Biochemist: The site is a largely helical surface where lysines and glutamates lie among small hydrophobic residues. How does a nanobody cover the greasy parts while accommodating those charges? The target is an HMA domain-containing protein from Bacteroides graminisolvens.

Target sequence: MKKVFLMLTIVAFSSVVVNAQSHVGHHATTTQKAKTSSTHAMLGVQGNCDMCKARNEKAALGVKGVSSAMWEAKDQKLHVNYNASVTNLSAISKAIAKVGHDTEKDKAIPEVYKALPGCCKYKK

Starting nanobody: QVQLVESGGGLVQAGGSLRLSCAVSGRTFSDLDLGWFRQAPGKEREFVATIFSVADITLYADSVKGRFTISRDTAKNMVFLQMNSLKIEDTALYYCAVFRPEPRSGGSQGSYYIYWGQGTQVTVSS

This is the structural model for those sequences.
């Protein structure tokens, strides 16, 4: 009799455990976002050095909906993951161009490019 | 339409400090790319500093790097320029500025333009 009621008490404990898990489950929101909404893309972005890498990645990560960004001088590419219901590659490209780096889609404002550190002057 | 009102200019001795302020109105402040330019008599207007809406990334002209700091207060719709270790060559009319994309282009071809305030005079004496 008590062993058969373990199924009923398991349901009741599941309710209590679910309540405790729902308080700890604030982490589940982060997990859901990581699982369901990521679009991977590459964008051509000009630059020379580690300062360019830092600036390009920071600008991309500053766009709402971007979860990761990696730029390498070797291939002149930004690898980015983003939530396509929040942003798009064009918005990411514009953010990078506004901080002084030409992309395959958008050109930097001449005055901003001129203000870049010397090692970041990729135009001859 | 964006309005820019600079303040905080004045006369200061070389080696001294001054803080410029710019009140920004007419648009959502957090979306703006903001900066400071300056013009000495008989010279072209030159870039000083900028703070971008994206991640608060900053840029400085080489001539002011390490001495000047740009910042903003989004709650107050203010942008600031803290100027330390002032030199005689920093004497200029200082303009608050907003970077704006051209409305039709949306900025896709780098079609941006810059709006300026009226400026505030900074005079550095020996």
């Amino acid at each position: 009799m008590k062993k058969v009621f373990l199924m009923l008490t398991i349901v009741a404990f599941s309710s209590v455990v679910v309540n405790a898990q729902s308080h700890v489950g604030h982490h589940a929101t982060t997990t859901q976002k990581a699982k369901t909404s990521s679009t991977h893309a590459m964008l051509g972005v000009q630059g020379n050095c580690d300062m360019c890498k830092a600036r390009n990645e920071k600008a991309a990560l500053g766009v709402k909906g971007v979860s990761s960004a990696m730029w390498e001088a070797k291939d002149q590419k930004l690898h980015v993951n983003y939530n396509a219901s929040v942003t798009n590659l064009s918005a990411i490209s514009k953010a990078i161009a506004k901080v002084g780096h030409d992309t395959e889609k958008d050109k930097a404002i001449p005055e901003v490019y001129k203000a870049l550190p010397g090692c970041c002057k990729y135009k001859k | 339409q964006v309005q820019l009102v600079e303040s905080g200019g004045g006369l200061v001795q070389a080696g001294g400090s001054l803080r410029l302020s710019c009140a920004v109105s007419g648009r959502t402040f957090s979306d703006l790319d903001l900066g400071w330019f300056r013009q000495a008599p008989g010279k072209e207007r030159e870039f000083v500093a900028t703070i971008f809406s994206v991640a608060d990334i900053t840029l400085y002209a080489d001539s002011v790097k390490g001495r000047f700091t740009i910042s903003r207060d989004t709650a107050k719709n203010m942008v600031f320029l803290q100027m330390n270790s002032l030199k005689i060559e920093d004497t200029a009319l200082y303009y608050c500025a907003v970077f704006r994309p051209e409305p039709r282009s949306g900025g896709s071809q780098g079609s941006y333009y810059i709006y300026w305030g009226q400026g505030t005079q900074v005079t550095v004496s020996s």

Structural biologist: Initially, the binder's CDR2 lies across the target's Lys58, Ala59 and Val99, its Asp33 pairs with target Lys98, and its CDR3 reaches target Ile109 and Glu111. Numbering is sequential along each chain. All structures and binding effects here are computed, not measured. Each trial makes substitutions in the parent sequence, the best binder design so far.

Biochemist: True or false: Gln109 to Leu with Tyr112 to Phe, both in CDR3, changes predicted binding very little.

Structural biologist: False; predicted binding improves. Gln109 had no lasting contact, whereas Leu109 lies against the target's Lys105 and Lys107. Phe112 keeps tyrosine's contact with target Ile109 and adds Lys94, Ala97 and Lys98. The binder's Gly110 also gains a backbone hydrogen bond to target Lys105. Lysine's hydrocarbon stem plausibly suits these nonpolar side chains, though neither substitution can take sole credit. Both carry forward.

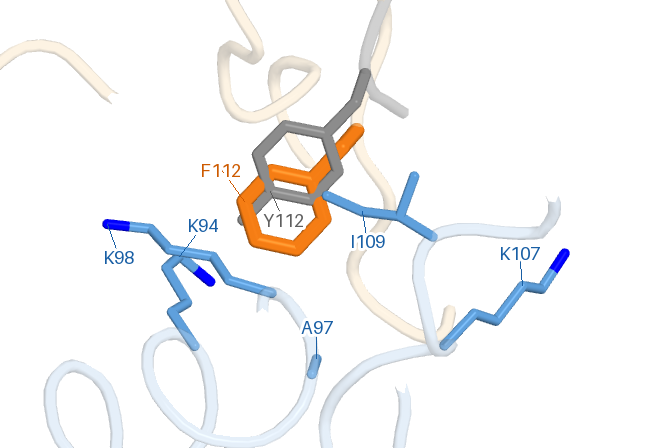
Tyr112 to Phe near target Lys94, Ala97, Lys98 and Ile109, with the old side chain gray, the new orange and target residues blue. The close-ups each come from a single predicted structure, whose polar contacts are dashed; the description keeps to bonds found in a majority of the models.

Biochemist: Does Leu59 to Thr, in CDR2, make a weaker or stronger partner?

Structural biologist: Much weaker, the prediction says. Leucine rests on the target's Val112 and Leu116, while threonine finds no stable contact. In this setting, the shorter, more polar side chain apparently cannot replace that hydrophobic packing.

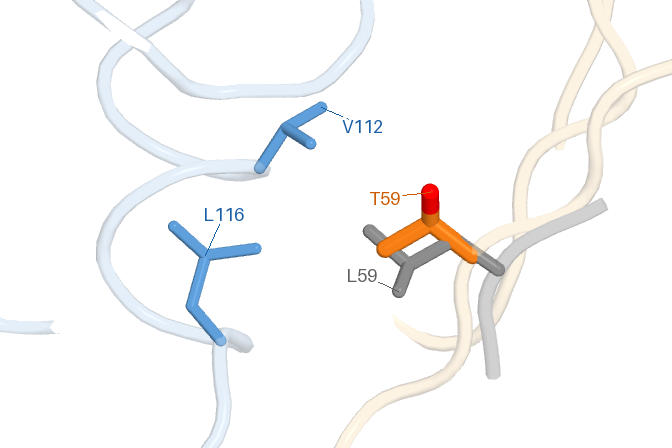
Leu59 to Thr, with target Val112 and Leu116.

Biochemist: Is the Leu109 to Tyr variant a poorer binder than the parent sequence?

Structural biologist: Yes, it is predicted to be poorer. The contacts with target Lys105 and Lys107 disappear, and the nanobody docks differently. A rigid ring may fit badly where leucine sat.

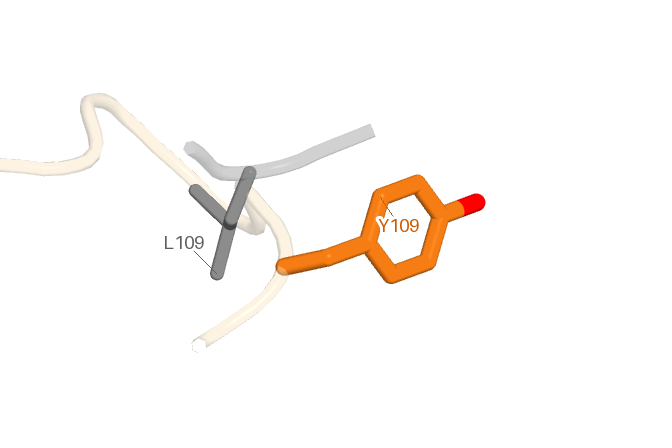
Leu109 to Tyr, with the old binder laid onto the new pose.

Biochemist: True or false: Leu59 to Met with Leu109 to Asp hardly alters predicted binding.

Structural biologist: False; predicted binding deteriorates sharply, and no reliable docking emerges. The leucines had covered the target's Val112 and Leu116, and Lys105 and Lys107, respectively. Aspartate might seem a natural partner for lysines, but it sacrifices nonpolar surface. Either substitution could be responsible.

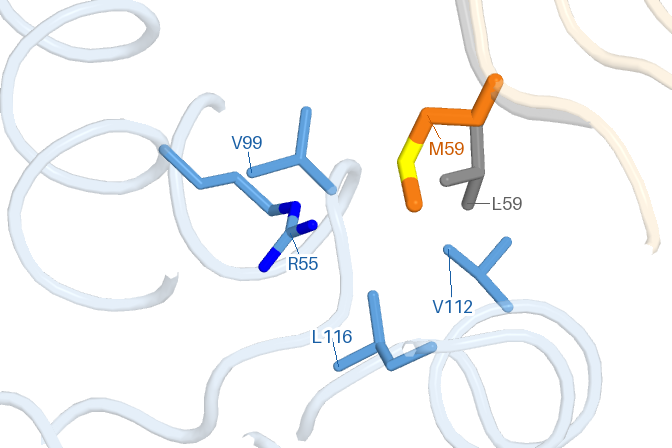
Leu59 to Met, laid onto the earlier pose, with target Arg55, Val99, Val112 and Leu116.

Biochemist: Weaker or stronger with Val54 to Leu in CDR2 and Arg104 to Leu in CDR3?

Structural biologist: Far weaker, as modelled. Leu54 keeps valine's contacts with target Ala59 and Gly62 and adds Ala95. Leu104 removes a positive charge near target Lys94 but makes no lasting contact. Both changes sound harmless, yet packing loosens elsewhere, including between binder Asp33 and target Lys98. The cause cannot be assigned to one substitution.

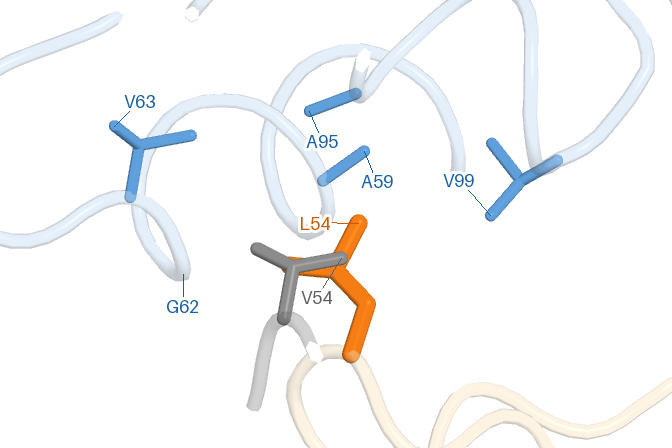
Val54 to Leu, with target Ala59, Gly62, Val63, Ala95 and Val99.

Biochemist: Does Ile57 to Val in CDR2, together with Leu109 to Phe, give a poorer binder?

Structural biologist: Yes, far poorer in the prediction, with no trustworthy placement on the target. Ile57 had spanned the target's Lys58, Ala59 and Val99, and Leu109 its Lys105 and Lys107. Trimming one contact while enlarging the other may disturb both loops.

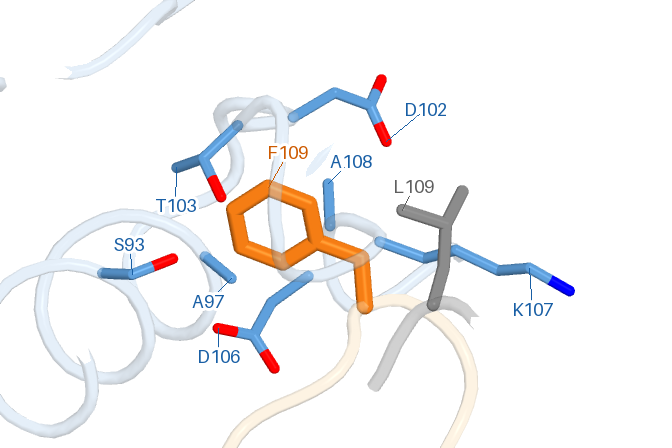
Leu109 to Phe, laid onto the earlier pose, with target residues including Ala97, Asp106 and Lys107.

Biochemist: True or false: Asp33 to Gln, in CDR1, leaves predicted binding much as it was.

Structural biologist: False; predicted binding declines. Glutamine still touches target Lys98 and hydrogen bonds to its backbone, but the salt bridge is gone. The binder's Phe52 and Leu59 also slip off target Val112. A neutral hydrogen bond seems an inadequate replacement for the charge pair.

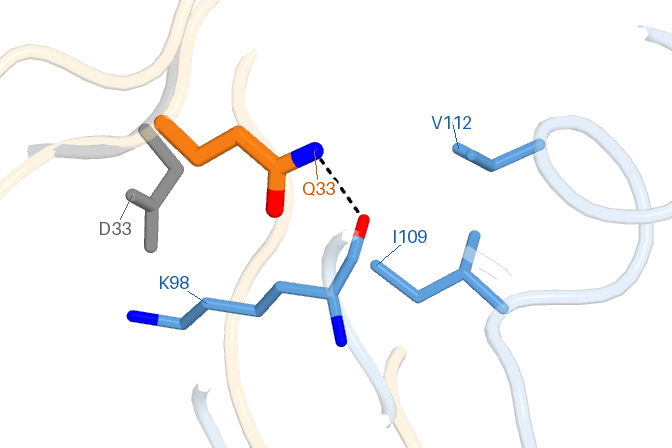
Asp33 to Gln, with target Lys98, Ile109 and Val112.

Biochemist: Is Ile57 to Val alone a weaker or stronger partner?

Structural biologist: Weaker, by prediction. Valine is just one carbon smaller, yet loses hold of target Lys58, Ala59 and Val99, and neighboring contacts rearrange. Isoleucine's reach seems to matter. This variant still docks, suggesting that Phe109 added to the earlier pair's trouble.

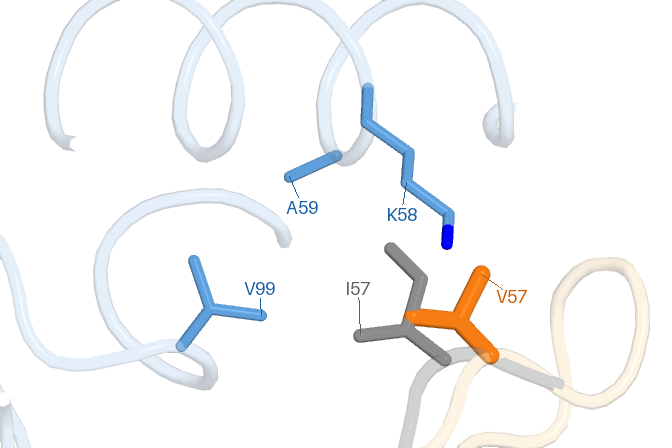
Ile57 to Val, with target Lys58, Ala59 and Val99.

Biochemist: Is Ile57 to Ser a poorer binder than the parent sequence?

Structural biologist: Yes, it is expected to be poorer. Small, polar serine leaves the same patch uncovered. A new salt bridge between the binder's framework Glu44 and target Lys114 apparently does not compensate.

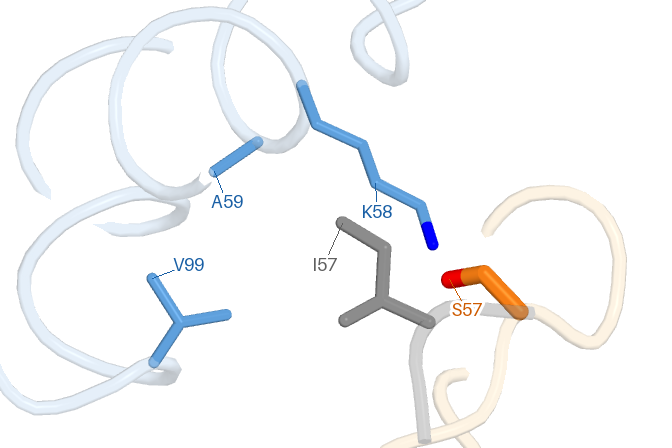
Ile57 to Ser, with target Lys58, Ala59 and Val99.

Biochemist: True or false: Phe52 to Met, in CDR2, makes little predicted difference.

Structural biologist: False; predicted binding improves. Phenylalanine touched the target's Lys98, Val99 and Val112, while methionine keeps only Lys98. The binder's Leu59 moves from target Val112 and Leu116 toward Val99. A flexible side chain may let the loop settle better, but the contacts alone do not explain the gain. Met52 joins the parent sequence.

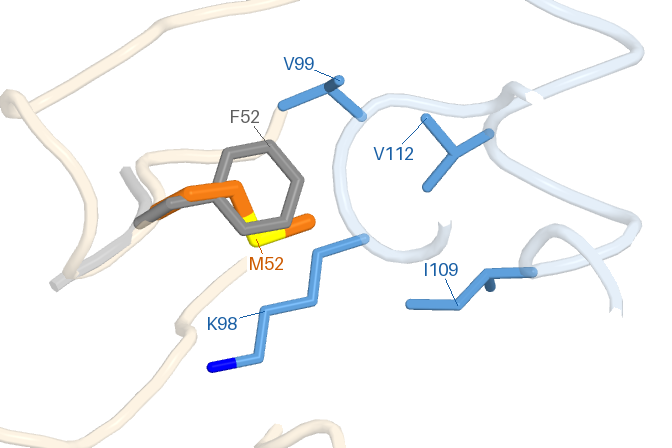
Phe52 to Met, with target Lys98, Val99, Ile109 and Val112.

Biochemist: Does Ser53 to Pro, next door, weaken or strengthen the partnership?

Structural biologist: It weakens it greatly in the prediction. Serine only grazed target Lys98; proline loses that touch, and the binder's Val54 leaves target Ala59 and Ala95. Proline restricts the backbone and lacks an amide hydrogen, so it probably distorts CDR2.

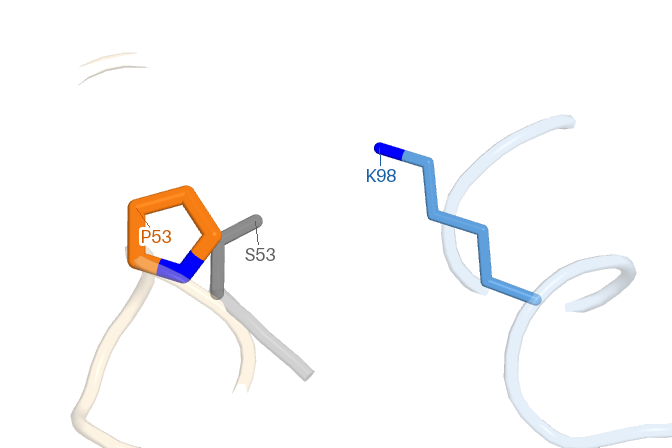
Ser53 to Pro, with target Lys98.

Biochemist: With Met52 in place, does Leu59 to Thr give a poorer binder?

Structural biologist: No, a better one is predicted, and Thr59 is kept. Leucine in this parent sequence sits against target Arg55 and Val99; threonine instead meets Val112 and Ala115, although binder Ile114 leaves target Glu111. The same substitution was very costly beside Phe52, so methionine seems to change which side chain fits here.

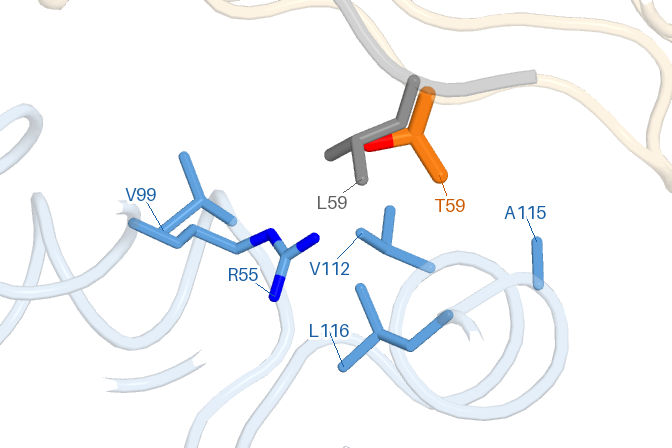
Leu59 to Thr, with target Arg55, Val99, Val112, Ala115 and Leu116.

Biochemist: True or false: Ser108 to Trp with Gly110 to His, in CDR3, barely affects predicted binding.

Structural biologist: False; predicted binding falls steeply, leaving the docking uncertain. Ser108 had no persistent contact, but Gly110 made backbone hydrogen bonds with target Lys105 and Lys107. The added bulk may obstruct that close approach, though the two effects cannot be separated.

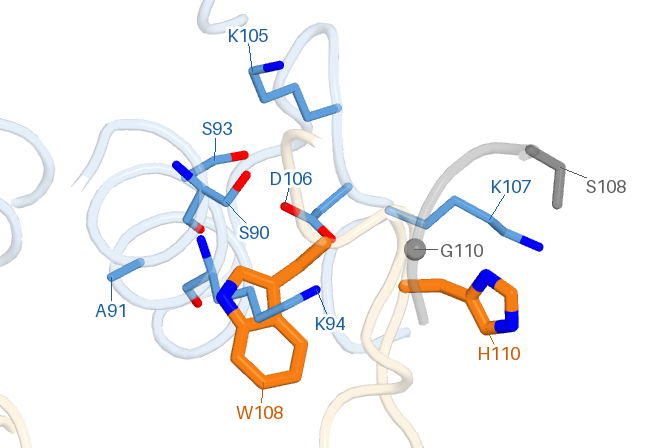
Ser108 to Trp and Gly110 to His, laid onto the earlier pose, with target residues including Lys94, Lys105, Asp106 and Lys107.

Biochemist: Is the Ile57 to Thr variant weaker or stronger?

Structural biologist: Much weaker, as computed. Threonine retains target Val99 but gives up Lys58 and Ala59. It branches like isoleucine, yet, as with valine and serine, probably offers too little hydrocarbon to span the patch.

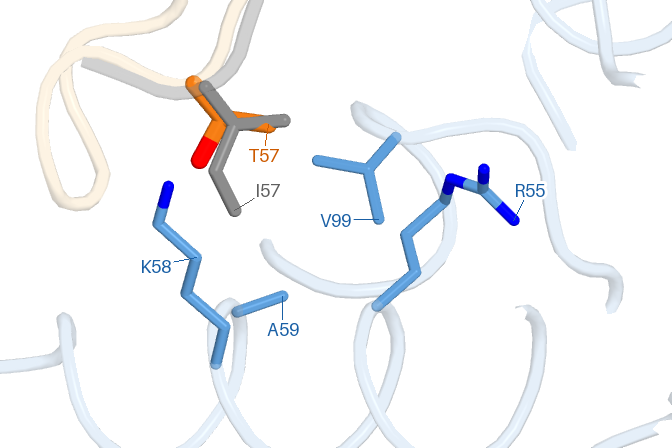
Ile57 to Thr, with target Arg55, Lys58, Ala59 and Val99.

Biochemist: Does Ser111 to Tyr, in CDR3, make a poorer binder?

Structural biologist: No, an about equivalent one is predicted. Serine brushed target Asp106, and tyrosine leans on Lys107 instead. There seems to be room for a ring but little reward, so the parent sequence keeps serine.

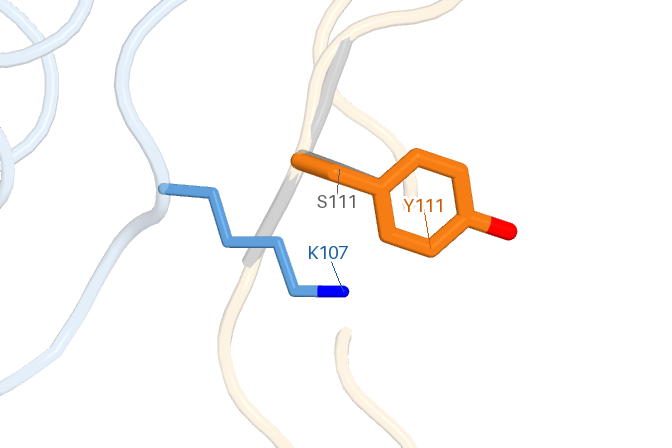
Ser111 to Tyr, with target Lys107.

Biochemist: True or false: Asp33 to Tyr with Ser105 to Asn, in CDR3, changes predicted binding very little.

Structural biologist: False; predicted binding deteriorates badly, with no dependable binding arrangement. Tyrosine cannot form aspartate's salt bridge to target Lys98, while Ser105 had no stable contact to lose. The glutamine result makes position 33 the likelier cause, without isolating it.

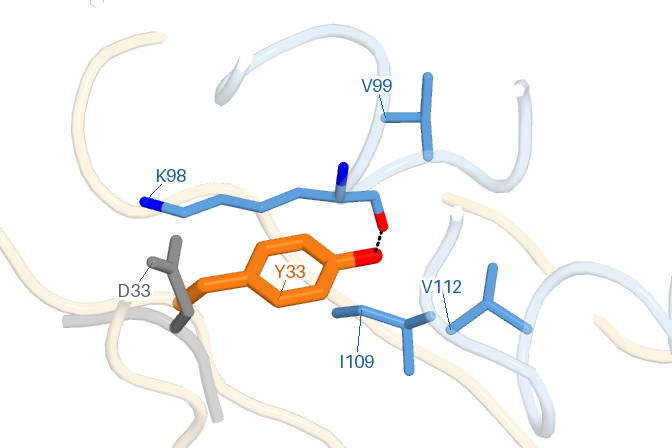
Asp33 to Tyr, laid onto the earlier pose, with target Lys98, Val99, Ile109 and Val112.

Biochemist: Is Gly110 to Arg a weaker or stronger partner?

Structural biologist: Weaker, the modelling suggests. Arginine preserves glycine's backbone hydrogen bonds, adding a salt bridge to target Asp106 and a hydrogen bond to Ser90. However, it presses its positive charge close to target Lys94, which the binder's Phe112 no longer touches. Repulsion and crowding may outweigh the new bonds.

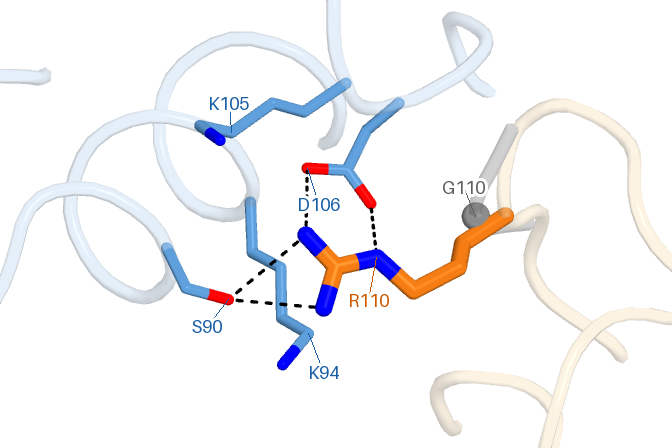
Gly110 to Arg, with target Ser90, Lys94, Lys105 and Asp106.

Biochemist: Which design comes out best overall?

Structural biologist: The one combining Phe52 to Met, Leu59 to Thr, Gln109 to Leu and Tyr112 to Phe. It is predicted to bind far better than the start, with a confidently modelled interface.

Final nanobody: QVQLVESGGGLVQAGGSLRLSCAVSGRTFSDLDLGWFRQAPGKEREFVATIMSVADITTYADSVKGRFTISRDTAKNMVFLQMNSLKIEDTALYYCAVFRPEPRSGGSLGSFYIYWGQGTQVTVSS

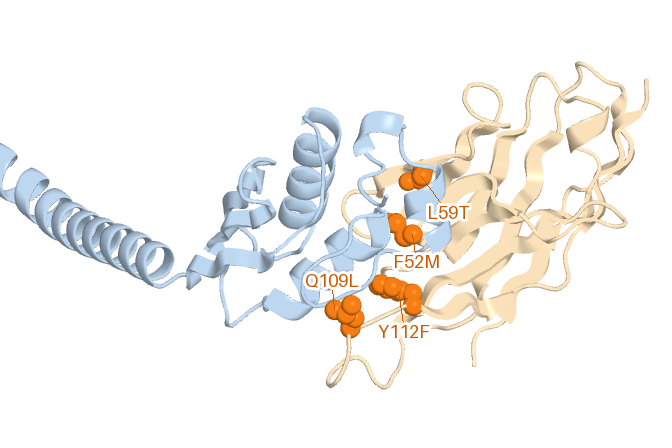
The final complex, target pale blue and binder pale orange, with side chains that differ from the start as orange spheres.

Biochemist: So what does this target want from a binder?

Structural biologist: The predictions favor nonpolar contact with its lysines, plus a well-placed charge: binder Asp33 against target Lys98. In CDR2, they favor isoleucine at 57 to span target Lys58, Ala59 and Val99, and flexible Met52 together with compact Thr59. In CDR3, they favor Leu109 against target Lys105 and Lys107, Phe112 against Lys94, Lys98 and Ile109, and glycine at 110 pairing backbone to backbone. The framework's Phe37 and Phe47 complete the interface at target Glu111.

They disfavor losing the charge at binder position 33, proline at 53, smaller side chains at 57, aromatic rings at 109 and bulk at 110. Extra contacts do not guarantee better predicted binding, and the preferred residue at 59 depends on what occupies 52.